# Interface edits in a nanobody designed against a NUDIX domain-containing protein

The starting design was a 113-residue nanobody (VHH) modelled against a NUDIX domain-containing protein from Streptosporangiales, where it lay across a helix, the preceding loop and the neighbouring strands.

Target sequence: MLDGRHSVSVAGVVVDERGRALLMQRRDNGHWEAPGGILEQGESIVAGVQREVLEETGLLVTPVGLTGVYKNIVRSIVALVFRCTVDGGVLTPSEESKAFYWATVEEVRTLANEAFAVRVVDAMAHHATVPIRHHDGVRIIG

Starting binder: QVQLQESGGGLVQPGGSLRLSCAASGTSYIIELMGWYRQAPGKERELVASIFTSGLTVYAESVEGRFTISRDNVKNTLYLQMNSLKPEDTAMYYCRDQETNSWGQGTQVTVSS

All structures were computed, and every statement about binding rests on a prediction rather than a measurement. Residues are numbered sequentially along each chain, not by an antibody convention.

The binder's Leu33, Phe52, Leu56 and Val58 covered the face of the target helix formed by Gln50, Arg51 and Leu54, with binder Gln98 alongside. At the start of the helix, binder Glu32 and Glu99 hydrogen-bonded to target Ser44. On the strands, target Leu60, Thr62 and Asp87 met the binder's Arg96 and its framework residues Tyr37 and Leu47. Each mutant was made from the best design so far, called the parent, and compared with it.

## 1. Ser50Val and Arg96Tyr

Ser50Val changed a CDR2 residue that grazed target Leu60, and Arg96Tyr replaced a CDR3 residue that hydrogen-bonded to target Thr62 and formed a salt bridge with Asp87. The pair was predicted to impair binding severely and was dropped. The mutant could not be placed reliably on the target. Loss of the charge pair or crowding by the branched valine may have been responsible.

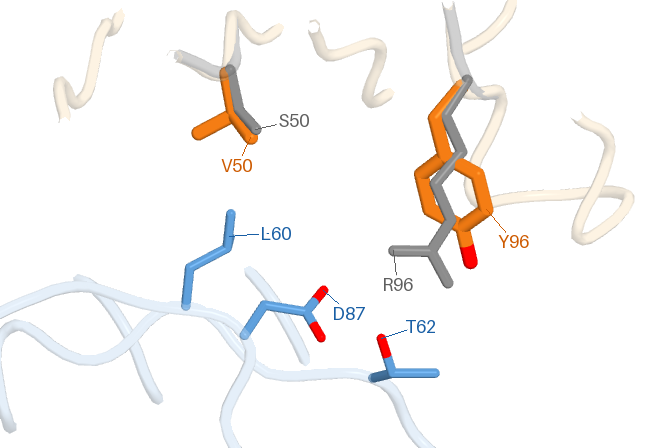
Ser50Val and Arg96Tyr laid onto the parent's pose, with old side chains in gray, new ones in orange and target Leu60, Thr62 and Asp87 in blue. These views use one predicted model apiece and draw its polar contacts as dashes; the text follows the consensus of the predictions, so the two can differ.

## 2. Glu32Ile and Phe52Ile

Glu32Ile altered a CDR1 residue that lay against target Glu43, Ser44 and Ala47 and hydrogen-bonded to the backbone and side chain of Ser44. Phe52Ile removed the CDR2 ring resting on target Gln50, Arg51 and Leu54. Predicted binding was greatly impaired, and the parent was kept. No dependable pose emerged. Isoleucine offers neither side-chain hydrogen bonds nor a broad, flat face, so either edit could have been costly.

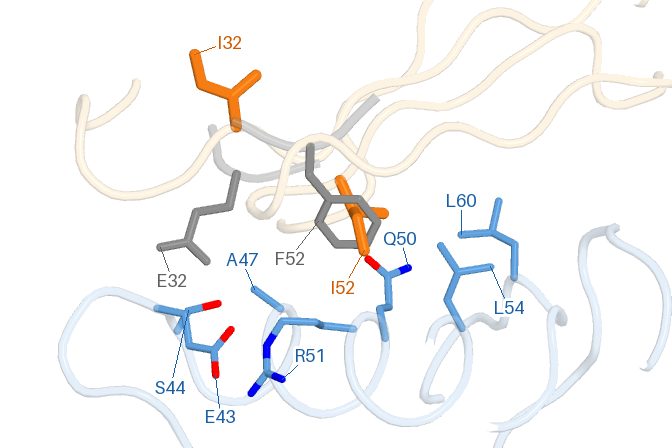
Glu32Ile and Phe52Ile with target Glu43, Ser44, Ala47, Gln50, Arg51 and Leu54.

## 3. Arg96Lys

Arg96Lys exchanged the binder's partner for target Thr62 and Asp87 for another basic residue. Binding was predicted to stay about the same, so arginine was retained. The lysine only brushed those target residues. Its positive charge near the aspartate may have compensated for the looser contact.

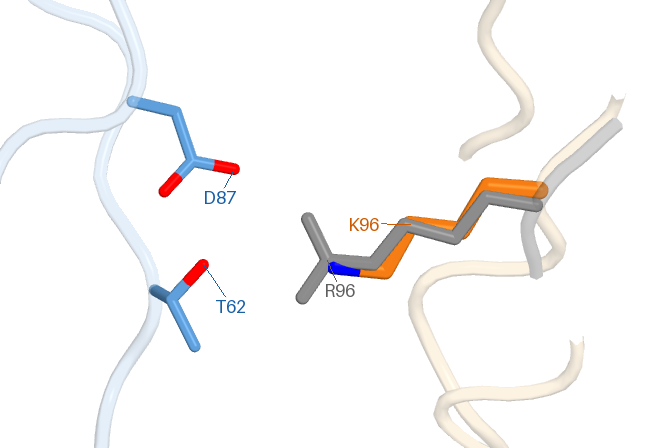
Arg96Lys beside target Thr62 and Asp87.

## 4. Glu32Ile and Phe52Asp

Glu32Ile removed the carboxylate bonded to target Ser44, while Phe52Asp replaced the ring covering target Gln50, Arg51 and Leu54. These edits were predicted to impair binding sharply and were discarded. The resulting complex was too uncertain to interpret. A short, charged aspartate would probably cover the target's leucine poorly, even with an arginine nearby, but its effect was not separated from that of Glu32Ile.

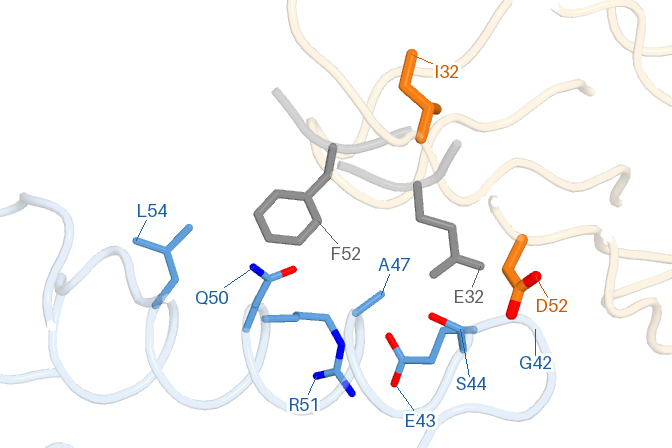
Glu32Ile and Phe52Asp with target Glu43, Ser44, Gln50, Arg51 and Leu54.

## 5. Glu32Arg and Glu99Ser

Glu32Arg reversed the charge beside target Glu43 and Ser44. Glu99Ser shortened a CDR3 residue that hydrogen-bonded to target Ser44 and touched Val46. A large impairment of binding was predicted, leaving the parent in place. The mutant had no trustworthy pose. Arginine may have been too long for this loop despite its complementary charge, or serine too short to reach it.

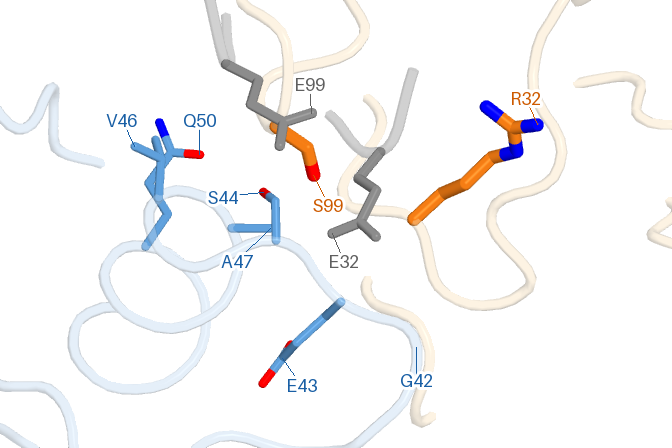
Glu32Arg and Glu99Ser near target Glu43, Ser44, Val46 and Ala47.

## 6. Ser50Met and Gln98Ser

Ser50Met enlarged the residue at the edge of target Leu60, and Gln98Ser trimmed a CDR3 residue whose backbone hydrogen-bonded to target Gln50. Together they were predicted to impair binding heavily, and neither was kept. New contacts could not be assigned. Methionine may have lacked room, although a smaller side chain at binder position 98 could also have changed the shape of CDR3.

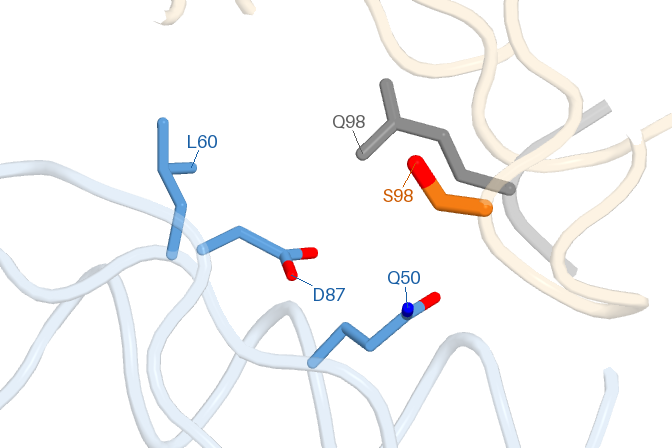
Gln98Ser with target Gln50, Leu60 and Asp87.

## 7. Ser50Asp

Ser50Asp put an acid where the binder's serine lightly touched target Leu60. This edit alone was predicted to impair binding severely and was rejected. No reliable complex was obtained. A carboxylate beside a leucine would probably shed water without gaining a partner, which suggests how a position with little contact can still be tightly constrained.

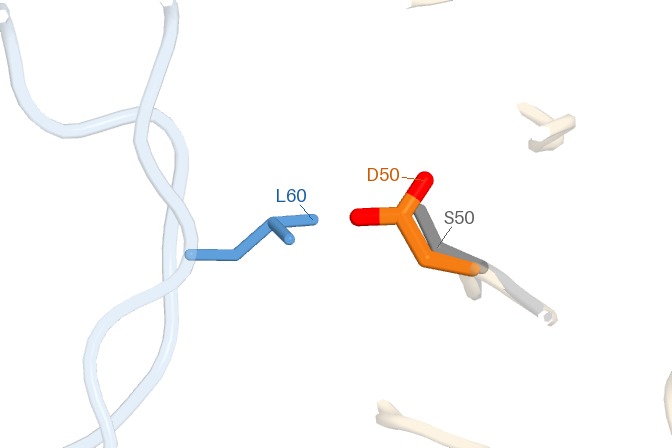
Ser50Asp laid onto the parent's pose beside target Leu60.

## 8. Glu32Gln

Glu32Gln substituted an amide for the acid that bonded to target Ser44 and lay against Glu43 and Ala47. The edit was predicted to improve binding, and this mutant became the parent. Gln32 hydrogen-bonded to the backbone of target Gly42 and Ser44 and stayed against Glu43 and Ser44. Glutamine has the reach of glutamate, so it probably preserved the fit while relieving repulsion from the target's Glu43 and offering a hydrogen-bond donor to the loop.

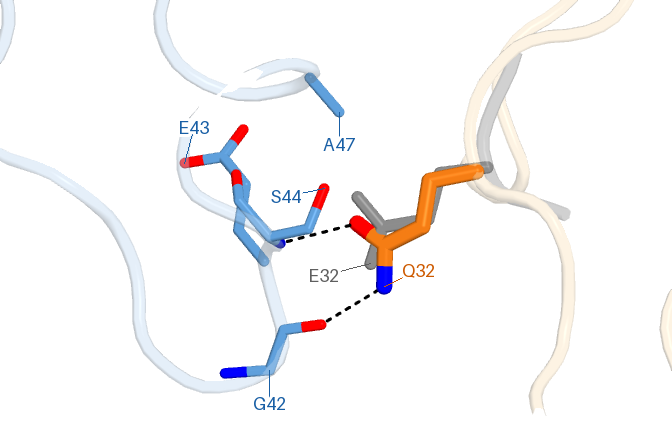
Glu32Gln with target Gly42, Glu43, Ser44 and Ala47.

## 9. Arg96Leu

Arg96Leu placed a nonpolar side chain where arginine engaged target Thr62 and Asp87. It was predicted to impair binding and was not carried forward. Leu96 made no lasting target contact, and the backbone bond from binder Gln98 to target Gln50 disappeared. Binder Gln32 and Leu47 gained contact with target Ala47 and Gly88, respectively, but this apparently did not make up for the lost polar interactions. Since lysine had been tolerated, positive charge seemed to be the useful property.

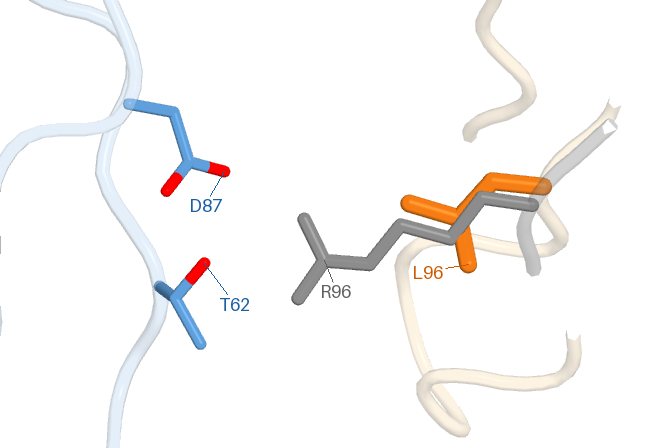
Arg96Leu beside target Thr62 and Asp87.

## 10. Tyr29Arg and Val58Ile

Tyr29Arg changed a CDR1 residue with no persistent target contact, and Val58Ile extended a CDR2 residue resting on target Leu54 and Leu60. Predicted binding improved, and both edits passed into the parent. Ile58 kept the same partners, while Arg29 found no stable one. Elsewhere, binder Gln32 settled against target Ala47, and binder Tyr37 against target Asp87. Isoleucine may have filled the hydrophobic patch better, or arginine may have drawn on the target's acidic surface from a distance. Neither edit was tested alone.

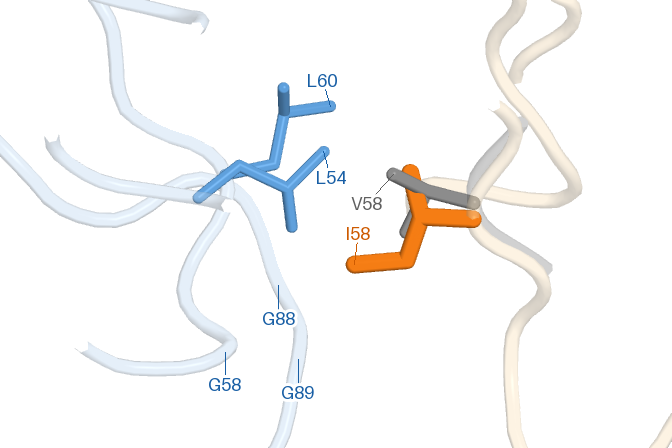
Val58Ile with target Leu54, Gly58, Leu60, Gly88 and Gly89.

## 11. Gln32Glu and Gln98Arg

Gln32Glu restored the acid where glutamine bonded to the backbone of target Gly42 and Ser44. Gln98Arg added bulk and charge to the residue whose backbone held target Gln50. The combination was predicted to impair binding greatly and was set aside. Its placement on the target was unresolved. The reversion presumably gave up the earlier gain, but the starting design had docked with Glu32, so Arg98 may have contributed as well.

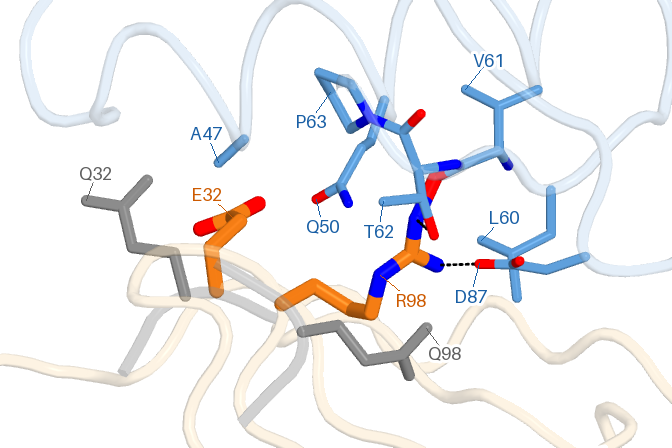
Gln32Glu and Gln98Arg with target Ala47, Gln50, Leu60, Thr62 and Asp87.

## 12. Ser50Asp and Asn101Ser

Ser50Asp and Asn101Ser altered binder residues that only skimmed target Leu60 and Thr62, respectively. Binding was predicted to be severely impaired, and the parent stood. The mutant had no credible pose. Ser50Asp had produced a similar loss by itself and was the likely cause, so little could be learned about the CDR3 edit.

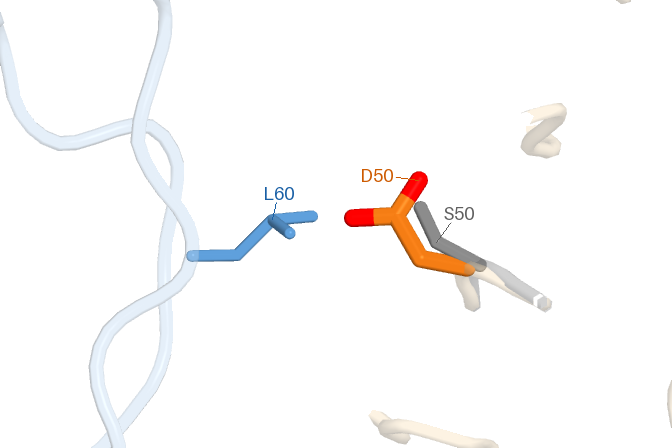
Ser50Asp overlaid on the parent's pose next to target Leu60.

## 13. Phe52Met and Leu56Ser

Phe52Met replaced the ring over target Gln50, Arg51 and Leu54, and Leu56Ser changed a CDR2 neighbour that also leaned on Leu54. The edits were predicted to impair binding by a wide margin, and both were dropped. The model gave no reliable contacts. A flexible methionine and a small, polar serine probably provided less hydrophobic cover for the helix, though their separate effects were unknown.

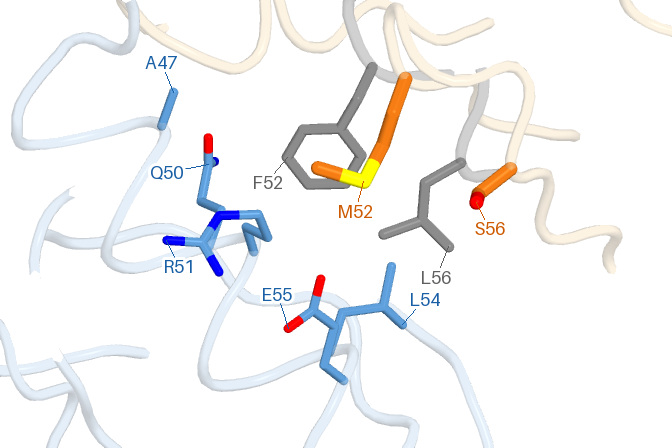
Phe52Met and Leu56Ser with target Ala47, Gln50, Arg51, Leu54 and Glu55.

## 14. Leu33Asp and Ile58Val

Leu33Asp introduced a charge where CDR1 pressed against target Gln50, and Ile58Val shortened the side chain on target Leu54 and Leu60. The prediction was for strongly impaired binding, so the parent was unchanged. No convincing pose was found. Valine had been accommodated at position 58 in earlier parents, which made burial of the aspartate the more plausible cause.

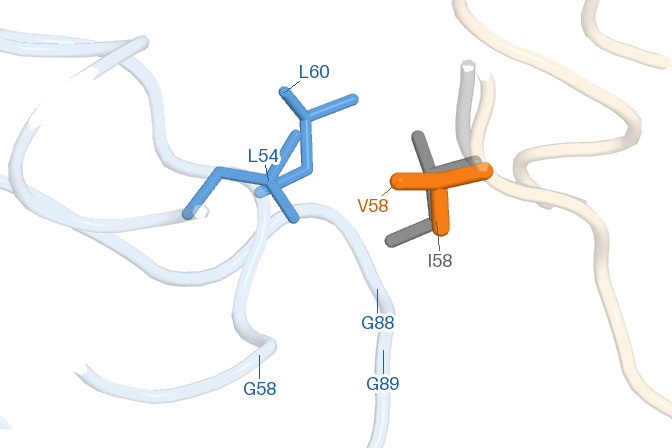
Ile58Val laid onto the parent's pose with target Leu54, Gly58, Leu60, Gly88 and Gly89.

## 15. Arg96Lys and Gln98Asn

Arg96Lys changed the basic residue paired with target Thr62 and Asp87, while Gln98Asn shortened the residue whose backbone bonded to target Gln50. The pair was predicted to improve binding and was adopted. Lys96 kept the hydrogen bond and salt bridge, Asn98 kept the backbone bond, and binder Leu47 gained contact with target Gly88. Such similar contacts did not clearly explain the gain. Lysine alone had been neutral in an earlier parent, so Asn98 or the intervening edits may have helped it to sit more closely.

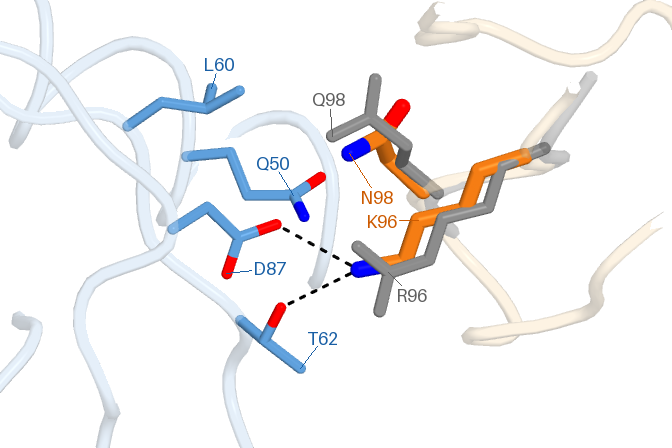
Arg96Lys and Gln98Asn with target Gln50, Leu60, Thr62 and Asp87.

## The resulting design

Mutant 15 was the best design overall, carrying Tyr29Arg, Glu32Gln, Val58Ile, Arg96Lys and Gln98Asn. Together these edits were predicted to improve binding greatly over the start, and the interface was modelled with confidence.

Final binder: QVQLQESGGGLVQPGGSLRLSCAASGTSRIIQLMGWYRQAPGKERELVASIFTSGLTIYAESVEGRFTISRDNVKNTLYLQMNSLKPEDTAMYYCKDNETNSWGQGTQVTVSS

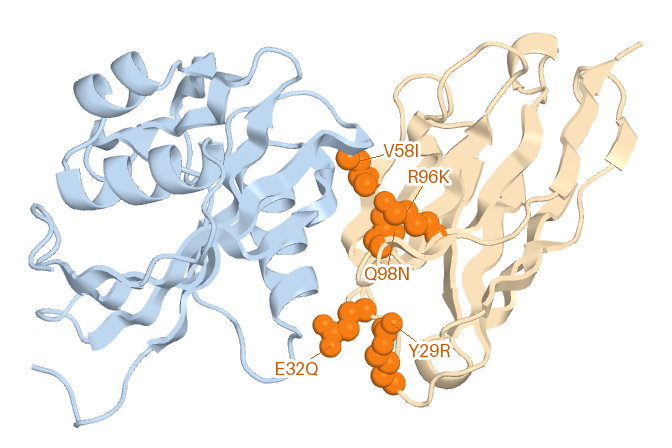
The whole final complex, with the target in pale blue, the binder in pale orange and the side chains that differ from the start as orange spheres.

## What the predictions favoured against this target

At the target's Gly42–Ser44 loop, the predictions favoured a neutral amide at binder position 32, the only improvement traced to a single edit. Opposite target Thr62 and Asp87, they favoured a positive side chain at position 96 over leucine, with the best result coming from lysine accompanied by Asn98. Over the helix and target Leu60, the preferred designs kept a hydrophobic surface made of binder Leu33, aromatic Phe52, Leu56 and Ile58, the last introduced together with Arg29. Binder Tyr37, Leu47 and Glu99 completed the interface, although the first two were never edited and the third never alone.

The clearest things to avoid were an acid in place of the binder's small, neutral Ser50 and loss of the positive charge at position 96. Paired edits also argued, less directly, against larger residues at binder position 50, isoleucine or arginine at 32, arginine at 98, removal of the ring at 52, and polar replacements for Leu33 or Leu56.